The target is a bacterial PIN domain-containing protein.

Target sequence: MRVFLDANVIFAAAISPDGRCNALFELASAGYCALLTSPHALEETRRNITAKYPEALTRLERDLIPKLIIVGEAPVSRVNWAMEMGLPLKDAPILATAVENRADLLVTGDKKHFGSFYGQILEGVTVVDPAEAIALLLNQEKL

Starting antibody Fv, numbered sequentially along each chain: VH: QVQLVQSGAEVKKPGASVKVSCKAFGYTFTTHYIHWVRQAPGQGLEWVGWINPNKGSANYAQKFQGRVTMTRDTSISTAYMELSRLRSDDTAVYYCARHDMLKKAFDIWGQGTMVTVSS VL: DIQMTQSPSSVSASVGDRVTIACRASESIGTKLNWYQQRPGKAPQLLIYAASNLESGVPSRFSGSGSGTDFTLTINSLQPEDFATYYCQQSYNEPLTFGGGTKLEIK

Modelled complex:
Amino acid sequence: MRVFLDANVIFAAAISPDGRCNALFELASAGYCALLTSPHALEETRRNITAKYPEALTRLERDLIPKLIIVGEAPVSRVNWAMEMGLPLKDAPILATAVENRADLLVTGDKKHFGSFYGQILEGVTVVDPAEAIALLLNQEKL
Amino acid sequence: QVQLVQSGAEVKKPGASVKVSCKAFGYTFTTHYIHWVRQAPGQGLEWVGWINPNKGSANYAQKFQGRVTMTRDTSISTAYMELSRLRSDDTAVYYCARHDMLKKAFDIWGQGTMVTVSS
Amino acid sequence: DIQMTQSPSSVSASVGDRVTIACRASESIGTKLNWYQQRPGKAPQLLIYAASNLESGVPSRFSGSGSGTDFTLTINSLQPEDFATYYCQQSYNEPLTFGGGTKLEIK
């Protein structure tokens, strides 16, 4: 199962090692899934950690990033499609990139902008929150 | 054994409502979405929508928006579909089906509930 | 919405025959295509998911292929119990949609 992570999920994993978002990284290490993200999402995570929780930067760079597969950004046409679905410009690339790279899940904690998409299948990608992603992964056999 | 067991057949008049139940056995009810699919006599299959049993959230096909409500009771592992303002073209067998997220497919189906709407 | 078109709408064949059923999507759906068998008076049953993967317990005489818009279900040695209607279904976008069905009658 190919699992695309929004920046807020990676951020939460970095600042809360005992949290639900970090459990996704442990499941990936155990062979339950492959974790994907984009350069844009990763840069946003670095900026936010540097600004708000610089003490977590070493954990991000050493412990979390090596477990991520960095995929290519979606073309403008796919981003425009995501905006037409109702996402603002800042969030549209996340969905667009997950779709372009054939993710099975997009995991995001952003209820404000993605909340209306939770549970929906959008061009092969199911949008879920971190709790749902963990439940789904634990319910399947390892890769 | 994993199965979904539905409530019995219903006969309704136009303008009434019907509520069909779907009880899960043999798995943890909250781990899978339940979808509803209907089949008019002699016709194909039509997707109605889904419920997330864990959160209680639901999503409906646009055709049914405003007339369908999907609910669940986790204490008895049961999903419900209620369809209101029934018309004769709502006459169909209504199925609940378990959705497997890995397969992206309906891997377990209920036996179906015949709903007849006759004037 | 993604329209799914099945052909033929019905087919008659003899036991032991090879039967092929086609399904076409109105836009590319990758491999997000499932096949169901519905015997008369029964609920549908999953045969094939993700275009080509056999569901557990399904006989190996069933196979699926295709990607993008064009998909096929093949039965390689038709048995009497294969008398049923077959539906394709796309799992790519909501609303989830089914083909019109193919009724297989055994001569």

Every structure and every verdict on binding here is a prediction from modeling, not a measurement.

Problem. The first candidate has glutamine in place of heavy-chain Met101, which rests against target Thr126 and Leu136, and arginine in place of light-chain Gly30, which has no lasting target contact. How does it compare with the start?

Solution. Predicted binding is stronger, and this becomes the parent sequence. Gln101 keeps the Leu136 contact. Arg30 hydrogen-bonds to the backbone of target Val99 and lies against target Arg102 despite their like charges. That added reach may help, though neither mutation is tested alone.

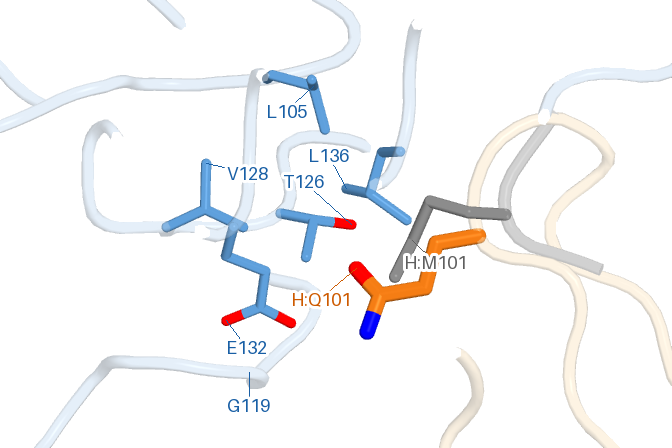
Glutamine (orange) in place of heavy-chain Met101 (gray), with target residues including Thr126 and Leu136 (blue). In every panel, a dashed line is a polar contact in that particular model; the text goes by what most predictions agree on, which may be fewer bonds.

Problem. Heavy-chain Asn59 grazes target Gln120, and light-chain Ser91 grazes target Ile121. What happens with aspartate in place of Asn59 and methionine in place of Ser91?

Solution. The candidate scores far below the parent sequence and is dropped. It has no reliable modeled pose, so contacts cannot explain the loss.

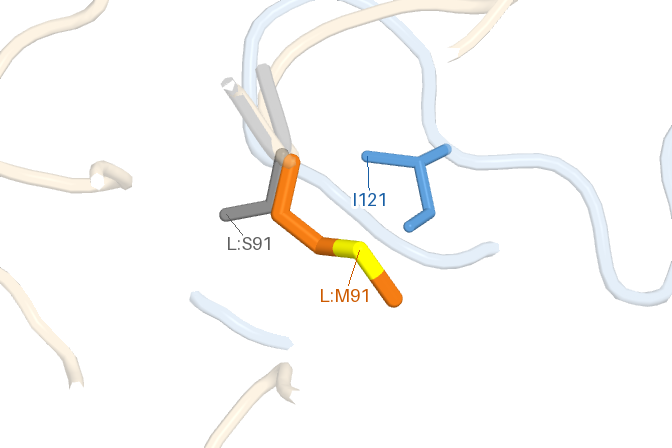
Methionine in place of light-chain Ser91, overlaid on the parent pose beside target Ile121.

Problem. Light-chain Tyr92 lies against target Glu123 and Gly124, pairs with both through backbone hydrogen bonds, and also hydrogen-bonds to the Glu123 side chain. What follows from arginine in place of Tyr92, plus arginine in place of heavy-chain Asn59 beside target Gln120?

Solution. Predicted binding is far weaker, and neither mutation is kept. The antibody cannot be placed with confidence, leaving the cause open.

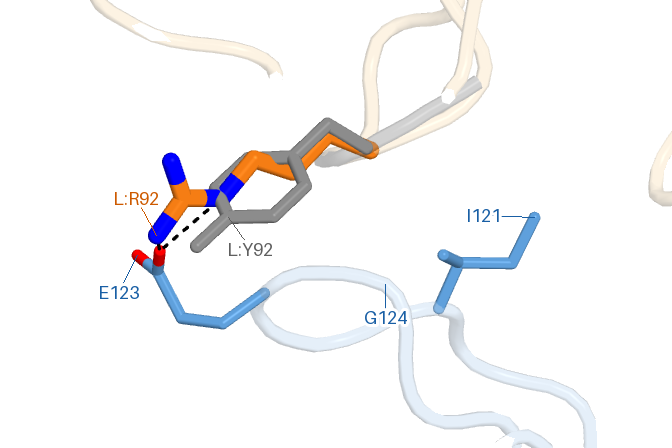
Arginine in place of light-chain Tyr92, with target Ile121, Glu123 and Gly124.

Problem. What if arginine in place of light-chain Tyr92, the partner of target Glu123 and Gly124, comes with isoleucine in place of light-chain Ser56, which makes no regular contact?

Solution. The pair is predicted to destabilize the complex greatly and is discarded. No dependable pose emerges, but the mutation shared with the previous candidate suggests that flexible, charged arginine substitutes poorly for the aromatic ring.

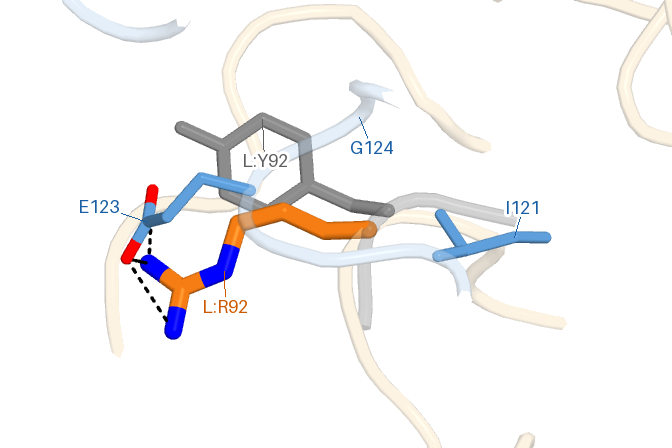
Target Ile121, Glu123 and Gly124 beside arginine in place of light-chain Tyr92.

Problem. Heavy-chain Tyr33 touches target Gly119 and Glu132, hydrogen-bonding to the latter. How does glutamate in place of Tyr33 fare alongside threonine in place of light-chain Tyr92, which covers target Glu123 and Gly124?

Solution. This candidate is predicted to bind far worse, so the parent sequence stands. Its pose is uncertain. Losing two rings and bringing a negative charge toward Glu132 are both plausible costs.

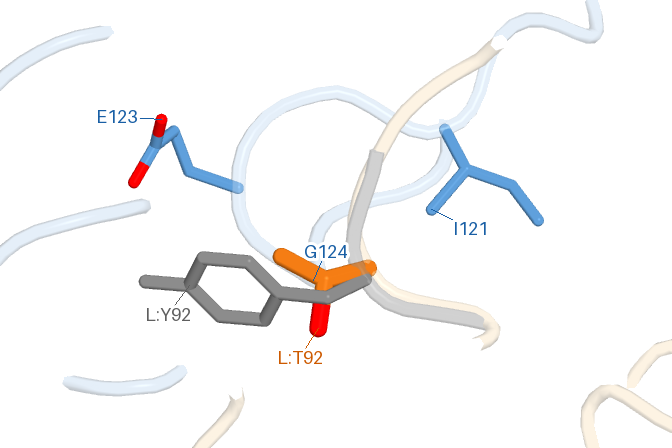
Threonine in place of light-chain Tyr92, overlaid on the parent pose with target Ile121, Glu123 and Gly124.

Problem. Heavy-chain Lys55 forms a salt bridge with target Asp129, while heavy-chain Asn59 only brushes target Gln120. What is the effect of valine in place of Lys55 and tyrosine in place of Asn59?

Solution. Predicted binding is weaker, and both are set aside. Tyr59 settles against Gln120, but Val55 loses touch with the target. The hydrogen bond from heavy-chain Tyr33 to target Glu132 also goes, as does some packing on target Leu136 and Ile121. The lost salt bridge and these accompanying losses probably outweigh the new contact.

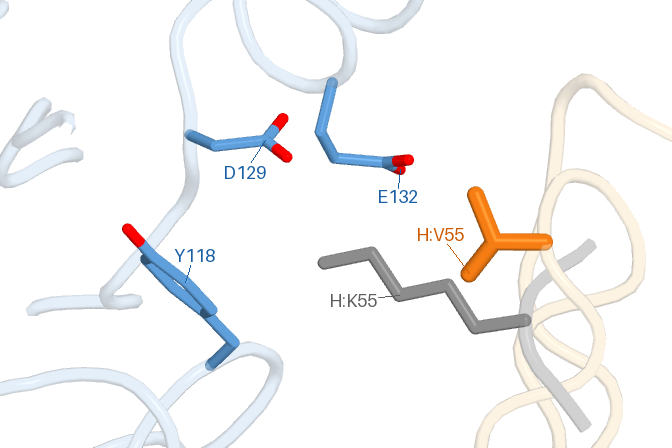
Valine in place of heavy-chain Lys55, with target Tyr118, Asp129 and Glu132.

Problem. Light-chain Asn93 sits against target Glu123, hydrogen-bonding to its backbone and side chain. What does arginine in place of Asn93 do?

Solution. Predicted binding is essentially unchanged, and the parent sequence stays. Arg93 makes a salt bridge with Glu123, apparently an even trade for the hydrogen bonds. The heavy chain gains contact with target Gln120 and Thr126 but loses some with Leu136 and Ile121.

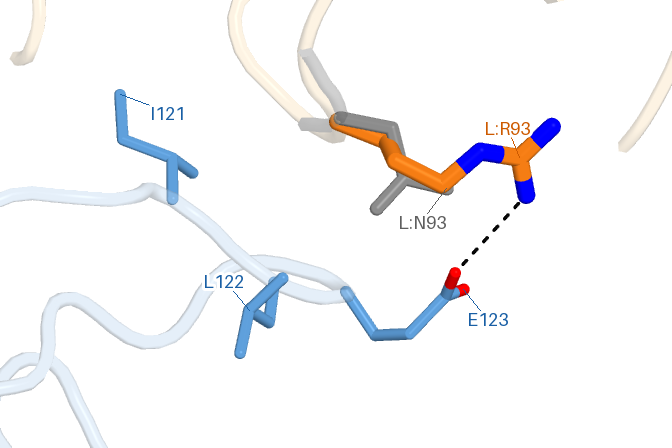
Arginine in place of light-chain Asn93, with target Ile121, Leu122 and Glu123.

Problem. Arginine in place of light-chain Asn93, which bonds to target Glu123, now joins threonine in place of heavy-chain Ala58 and glutamine in place of light-chain Glu55. Neither Ala58 nor Glu55 consistently meets the target. How does the trio compare?

Solution. It scores above the parent sequence, and all three carry forward. Arg93 again pairs with Glu123, and heavy-chain Asn59 now rests on target Gln120. Since Arg93 alone is neutral, Thr58 or Gln55 presumably contributes indirectly, as neither gains a contact.

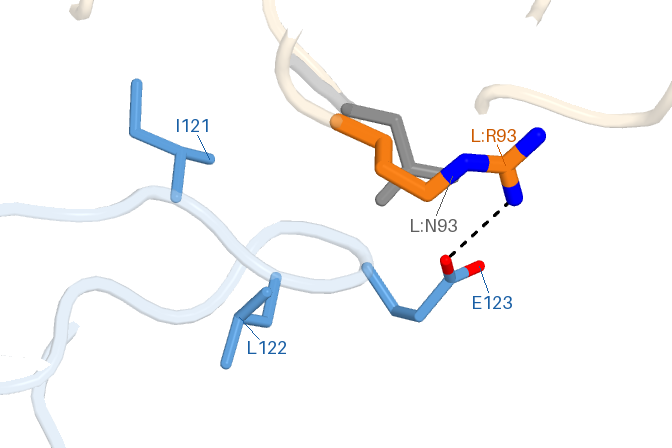
Target Ile121, Leu122 and Glu123 around arginine in place of light-chain Asn93.

Problem. Heavy-chain Lys103 has no persistent target partner. What comes of reversing its charge, with aspartate in place of Lys103?

Solution. The mutation is predicted to stabilize the complex and is kept. Its own contacts do not explain this, since Asp103 approaches the like-charged target Asp104. The loop may settle differently: heavy-chain Gln101 gives up target Leu136 for hydrogen bonds with target Gly119 and Thr126, although heavy-chain Lys104 loses contact with target Asp104 and Ile121.

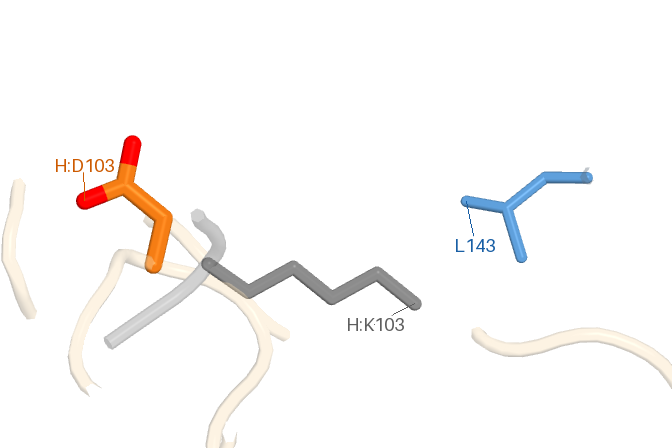
Aspartate in place of heavy-chain Lys103, with target Leu143.

Problem. Neither heavy-chain His32 nor heavy-chain Ala105 steadily engages the target. What about tyrosine in place of His32 and asparagine in place of Ala105?

Solution. The candidate is predicted to bind better and becomes the parent sequence. Tyr32 lies against target Asn139, while Asn105 stays out of contact. Heavy-chain Leu102 reaches target Leu137, heavy-chain Lys104 regains its lost contacts, and heavy-chain Asp103 no longer sits near target Asp104. Both the larger ring and a better-seated loop could contribute.

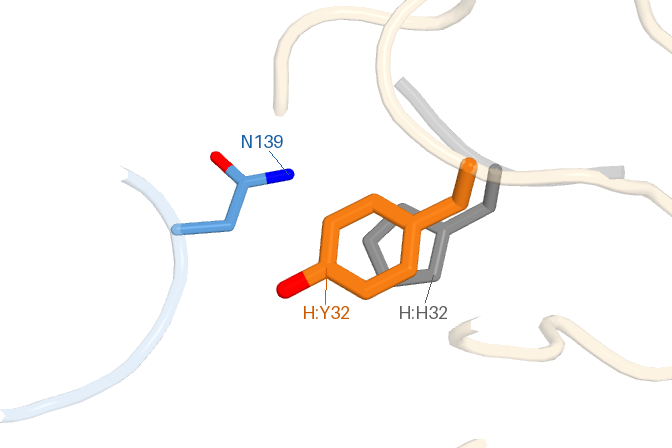
Tyrosine in place of heavy-chain His32, with target Asn139.

Problem. Heavy-chain Gln101 hydrogen-bonds to target Gly119 and Thr126, heavy-chain Asp103 skims target Met1 and Gln140, and light-chain Tyr92 covers target Glu123 and Gly124. What results from tyrosine in place of Gln101, isoleucine in place of Asp103 and leucine in place of Tyr92?

Solution. Predicted binding is much weaker, and none is retained. Tyr101 rests on target Thr126 and Leu136 but lacks the Gly119 bond, and Ile103 meets Gln140. Leu92 keeps the backbone pairing but no longer covers Gly124, while light-chain Glu94 loses a hydrogen bond to target Ile121. Extra packing seemingly cannot repay these losses, though no single mutation can be blamed.

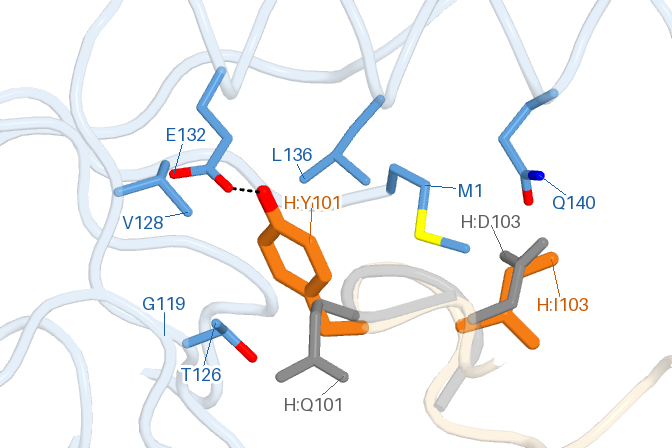
Tyrosine in place of heavy-chain Gln101 and isoleucine in place of heavy-chain Asp103, with target Gly119, Thr126, Leu136 and Gln140.

Problem. Suppose tyrosine in place of heavy-chain Gln101, bonded to target Gly119 and Thr126, accompanies histidine in place of heavy-chain Asn59, which rests on target Gln120. Where does this candidate rank?

Solution. It scores far below the parent sequence and is dropped. No trustworthy pose is available. The recurrence of Tyr101 hints that a bulky ring fits poorly there, but His59 may also matter.

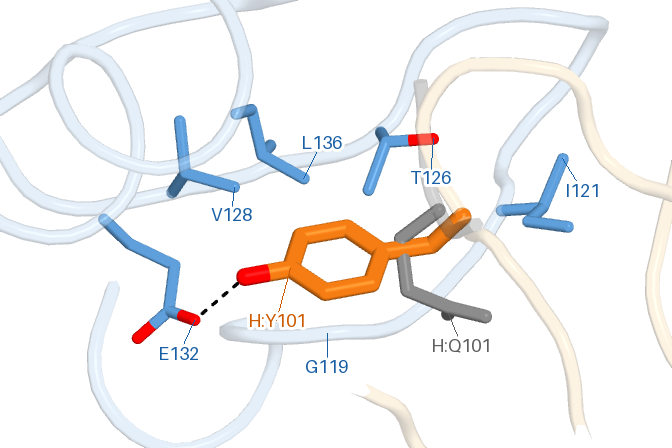
Tyrosine in place of heavy-chain Gln101, with target Gly119, Ile121, Thr126 and Leu136.

Problem. Light-chain Ser91 only just reaches target Ile121. How does lysine in place of Ser91 fare?

Solution. It is predicted to destabilize the complex severely, so serine stays. Lys91 gains no contact, while heavy-chain Lys104 loses its bonds to the backbone of target Asp104 and Gly124, and heavy-chain Leu102 leaves target Leu137. A long side chain here may disturb the heavy-chain loop, which would also fit the earlier methionine candidate.

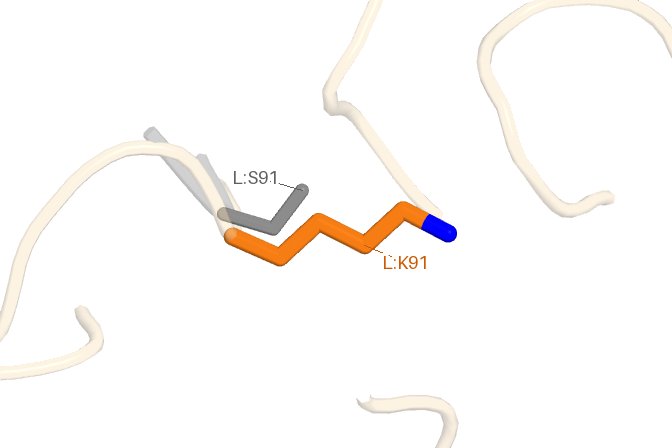
Lysine in place of light-chain Ser91, with no target residue near enough to draw.

Problem. Heavy-chain Lys104 hydrogen-bonds to the backbone of target Asp104 and Gly124 and leans on target Ile121. What happens with valine in place of Lys104?

Solution. The candidate is predicted to bind much worse, and lysine remains. Val104 still touches Ile121, but its short hydrocarbon side chain cannot donate hydrogen bonds, the likely cause. Light-chain Arg30 picks up a bond to Gly124, while light-chain Glu94 loses one to Ile121.

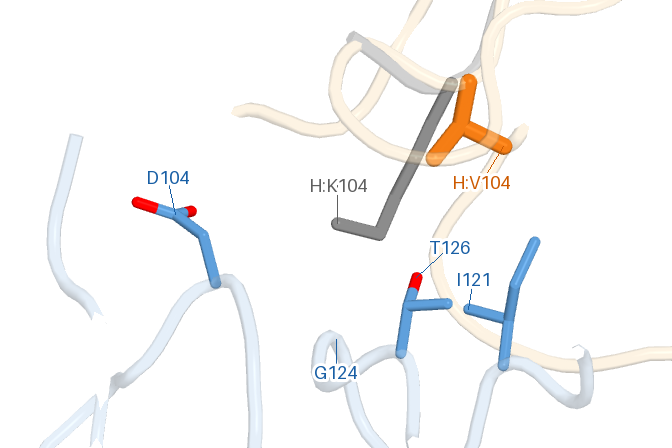
Valine in place of heavy-chain Lys104, with target Asp104, Ile121, Gly124 and Thr126.

Problem. The backbone of heavy-chain Thr31 hydrogen-bonds to target Asn139, and heavy-chain Asp103 brushes target Met1 and Gln140. What do serine in place of Thr31 and arginine in place of Asp103 bring?

Solution. Predicted binding is stronger, and both enter the parent sequence. Their own contacts are unchanged, but heavy-chain Lys104 adds a hydrogen bond to target Thr126, suggesting an indirect benefit. Both aspartate and arginine at position 103 appear in improved candidates, so no simple charge rule applies.

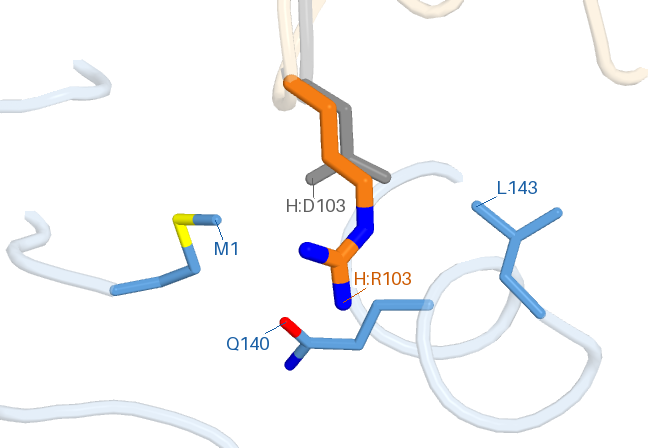
Arginine in place of heavy-chain Asp103, with target Met1, Gln140 and Leu143.

Problem. Heavy-chain Lys104 now bonds to target Asp104, Gly124 and Thr126, and light-chain Lys32 forms a salt bridge with that same aspartate. What follows from tyrosine in place of Lys104 and asparagine in place of Lys32?

Solution. The pair scores below the parent sequence and is not kept. Tyr104 retains those hydrogen-bond partners and adds packing, but Asn32 merely grazes Gly124, and heavy-chain Tyr32 leaves target Asn139. Removing two positive charges near the target aspartate is a plausible cost.

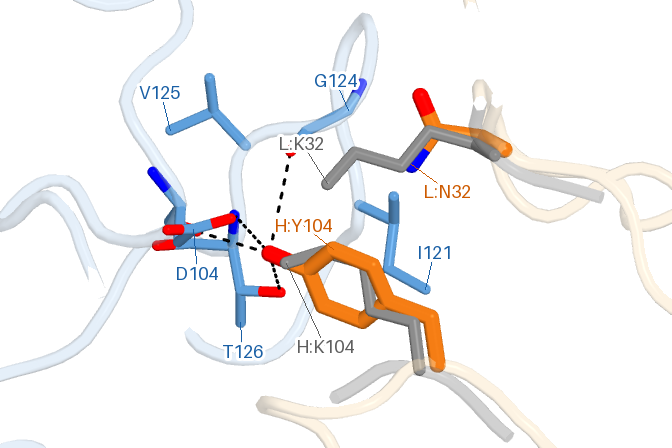
Tyrosine in place of heavy-chain Lys104 and asparagine in place of light-chain Lys32, with target Asp104, Ile121, Gly124 and Thr126.

Problem. Heavy-chain Asp100 makes only glancing contact with target Leu136. What does glutamine in place of Asp100 do?

Solution. Predicted binding is weaker, so aspartate stays. Gln100 has no lasting target contact, and heavy-chain Ser31 loses its bond to target Asn139. Aspartate may help position the surrounding loops.

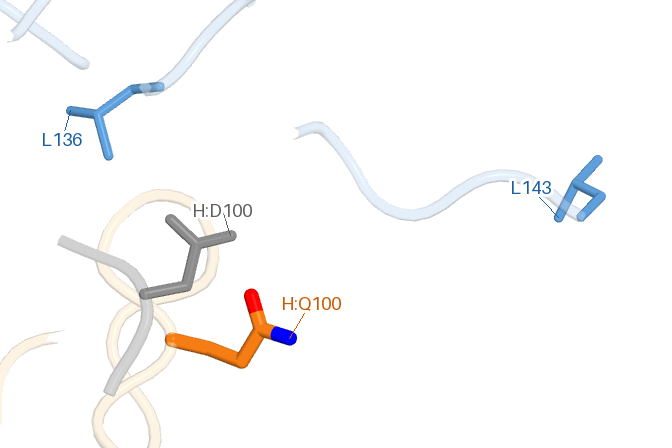
Glutamine in place of heavy-chain Asp100, with target Leu136 and Leu143.

The best design scores far above the start. It carries heavy-chain Ser31, Tyr32, Thr58, Gln101, Arg103 and Asn105, and light-chain Arg30, Gln55 and Arg93.

Final sequence: VH: QVQLVQSGAEVKKPGASVKVSCKAFGYTFTSYYIHWVRQAPGQGLEWVGWINPNKGSTNYAQKFQGRVTMTRDTSISTAYMELSRLRSDDTAVYYCARHDQLRKNFDIWGQGTMVTVSS VL: DIQMTQSPSSVSASVGDRVTIACRASESIRTKLNWYQQRPGKAPQLLIYAASNLQSGVPSRFSGSGSGTDFTLTINSLQPEDFATYYCQQSYREPLTFGGGTKLEIK

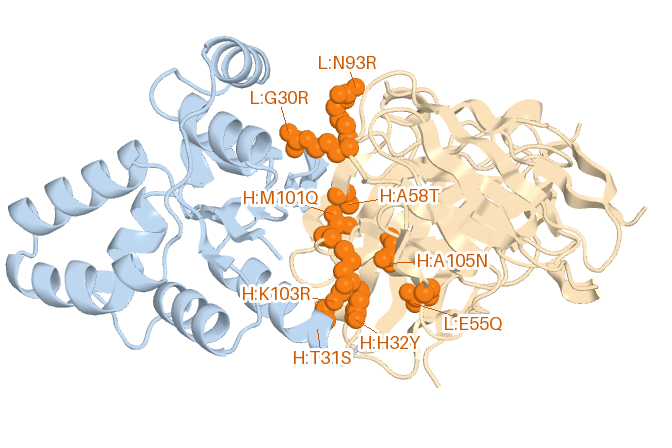
The final complex, with the target pale blue, the binder pale orange and side chains that differ from the start as orange spheres.

The predictions favor a binder that meets the target's backbone from Gly119 to Gly124 with hydrogen bonds. That calls for a long donor such as lysine at heavy-chain 104, glutamine at heavy-chain 101, and light-chain Glu94 and Tyr92, whose ring also appears to matter. They favor positive side chains at heavy-chain 55 and light-chain 32, facing target Asp129 and Asp104, while target Glu123 accepts either asparagine or arginine at light-chain 93. Heavy-chain Leu102 supplies hydrophobic contact with target Met1, Leu105, Leu136 and Leu137. Heavy-chain Tyr32, Tyr33 and Trp50 add aromatic packing, and light-chain Arg30 reaches the backbone of target Val99.

The clearest things to avoid, each tested alone, are lysine at light-chain 91, valine at heavy-chain 104 and glutamine at heavy-chain 100. The predictions also disfavor tyrosine at heavy-chain 101 and replacing heavy-chain Tyr33, Lys55 or Asn59, or light-chain Lys32 or Tyr92, though that evidence comes only from combined mutations.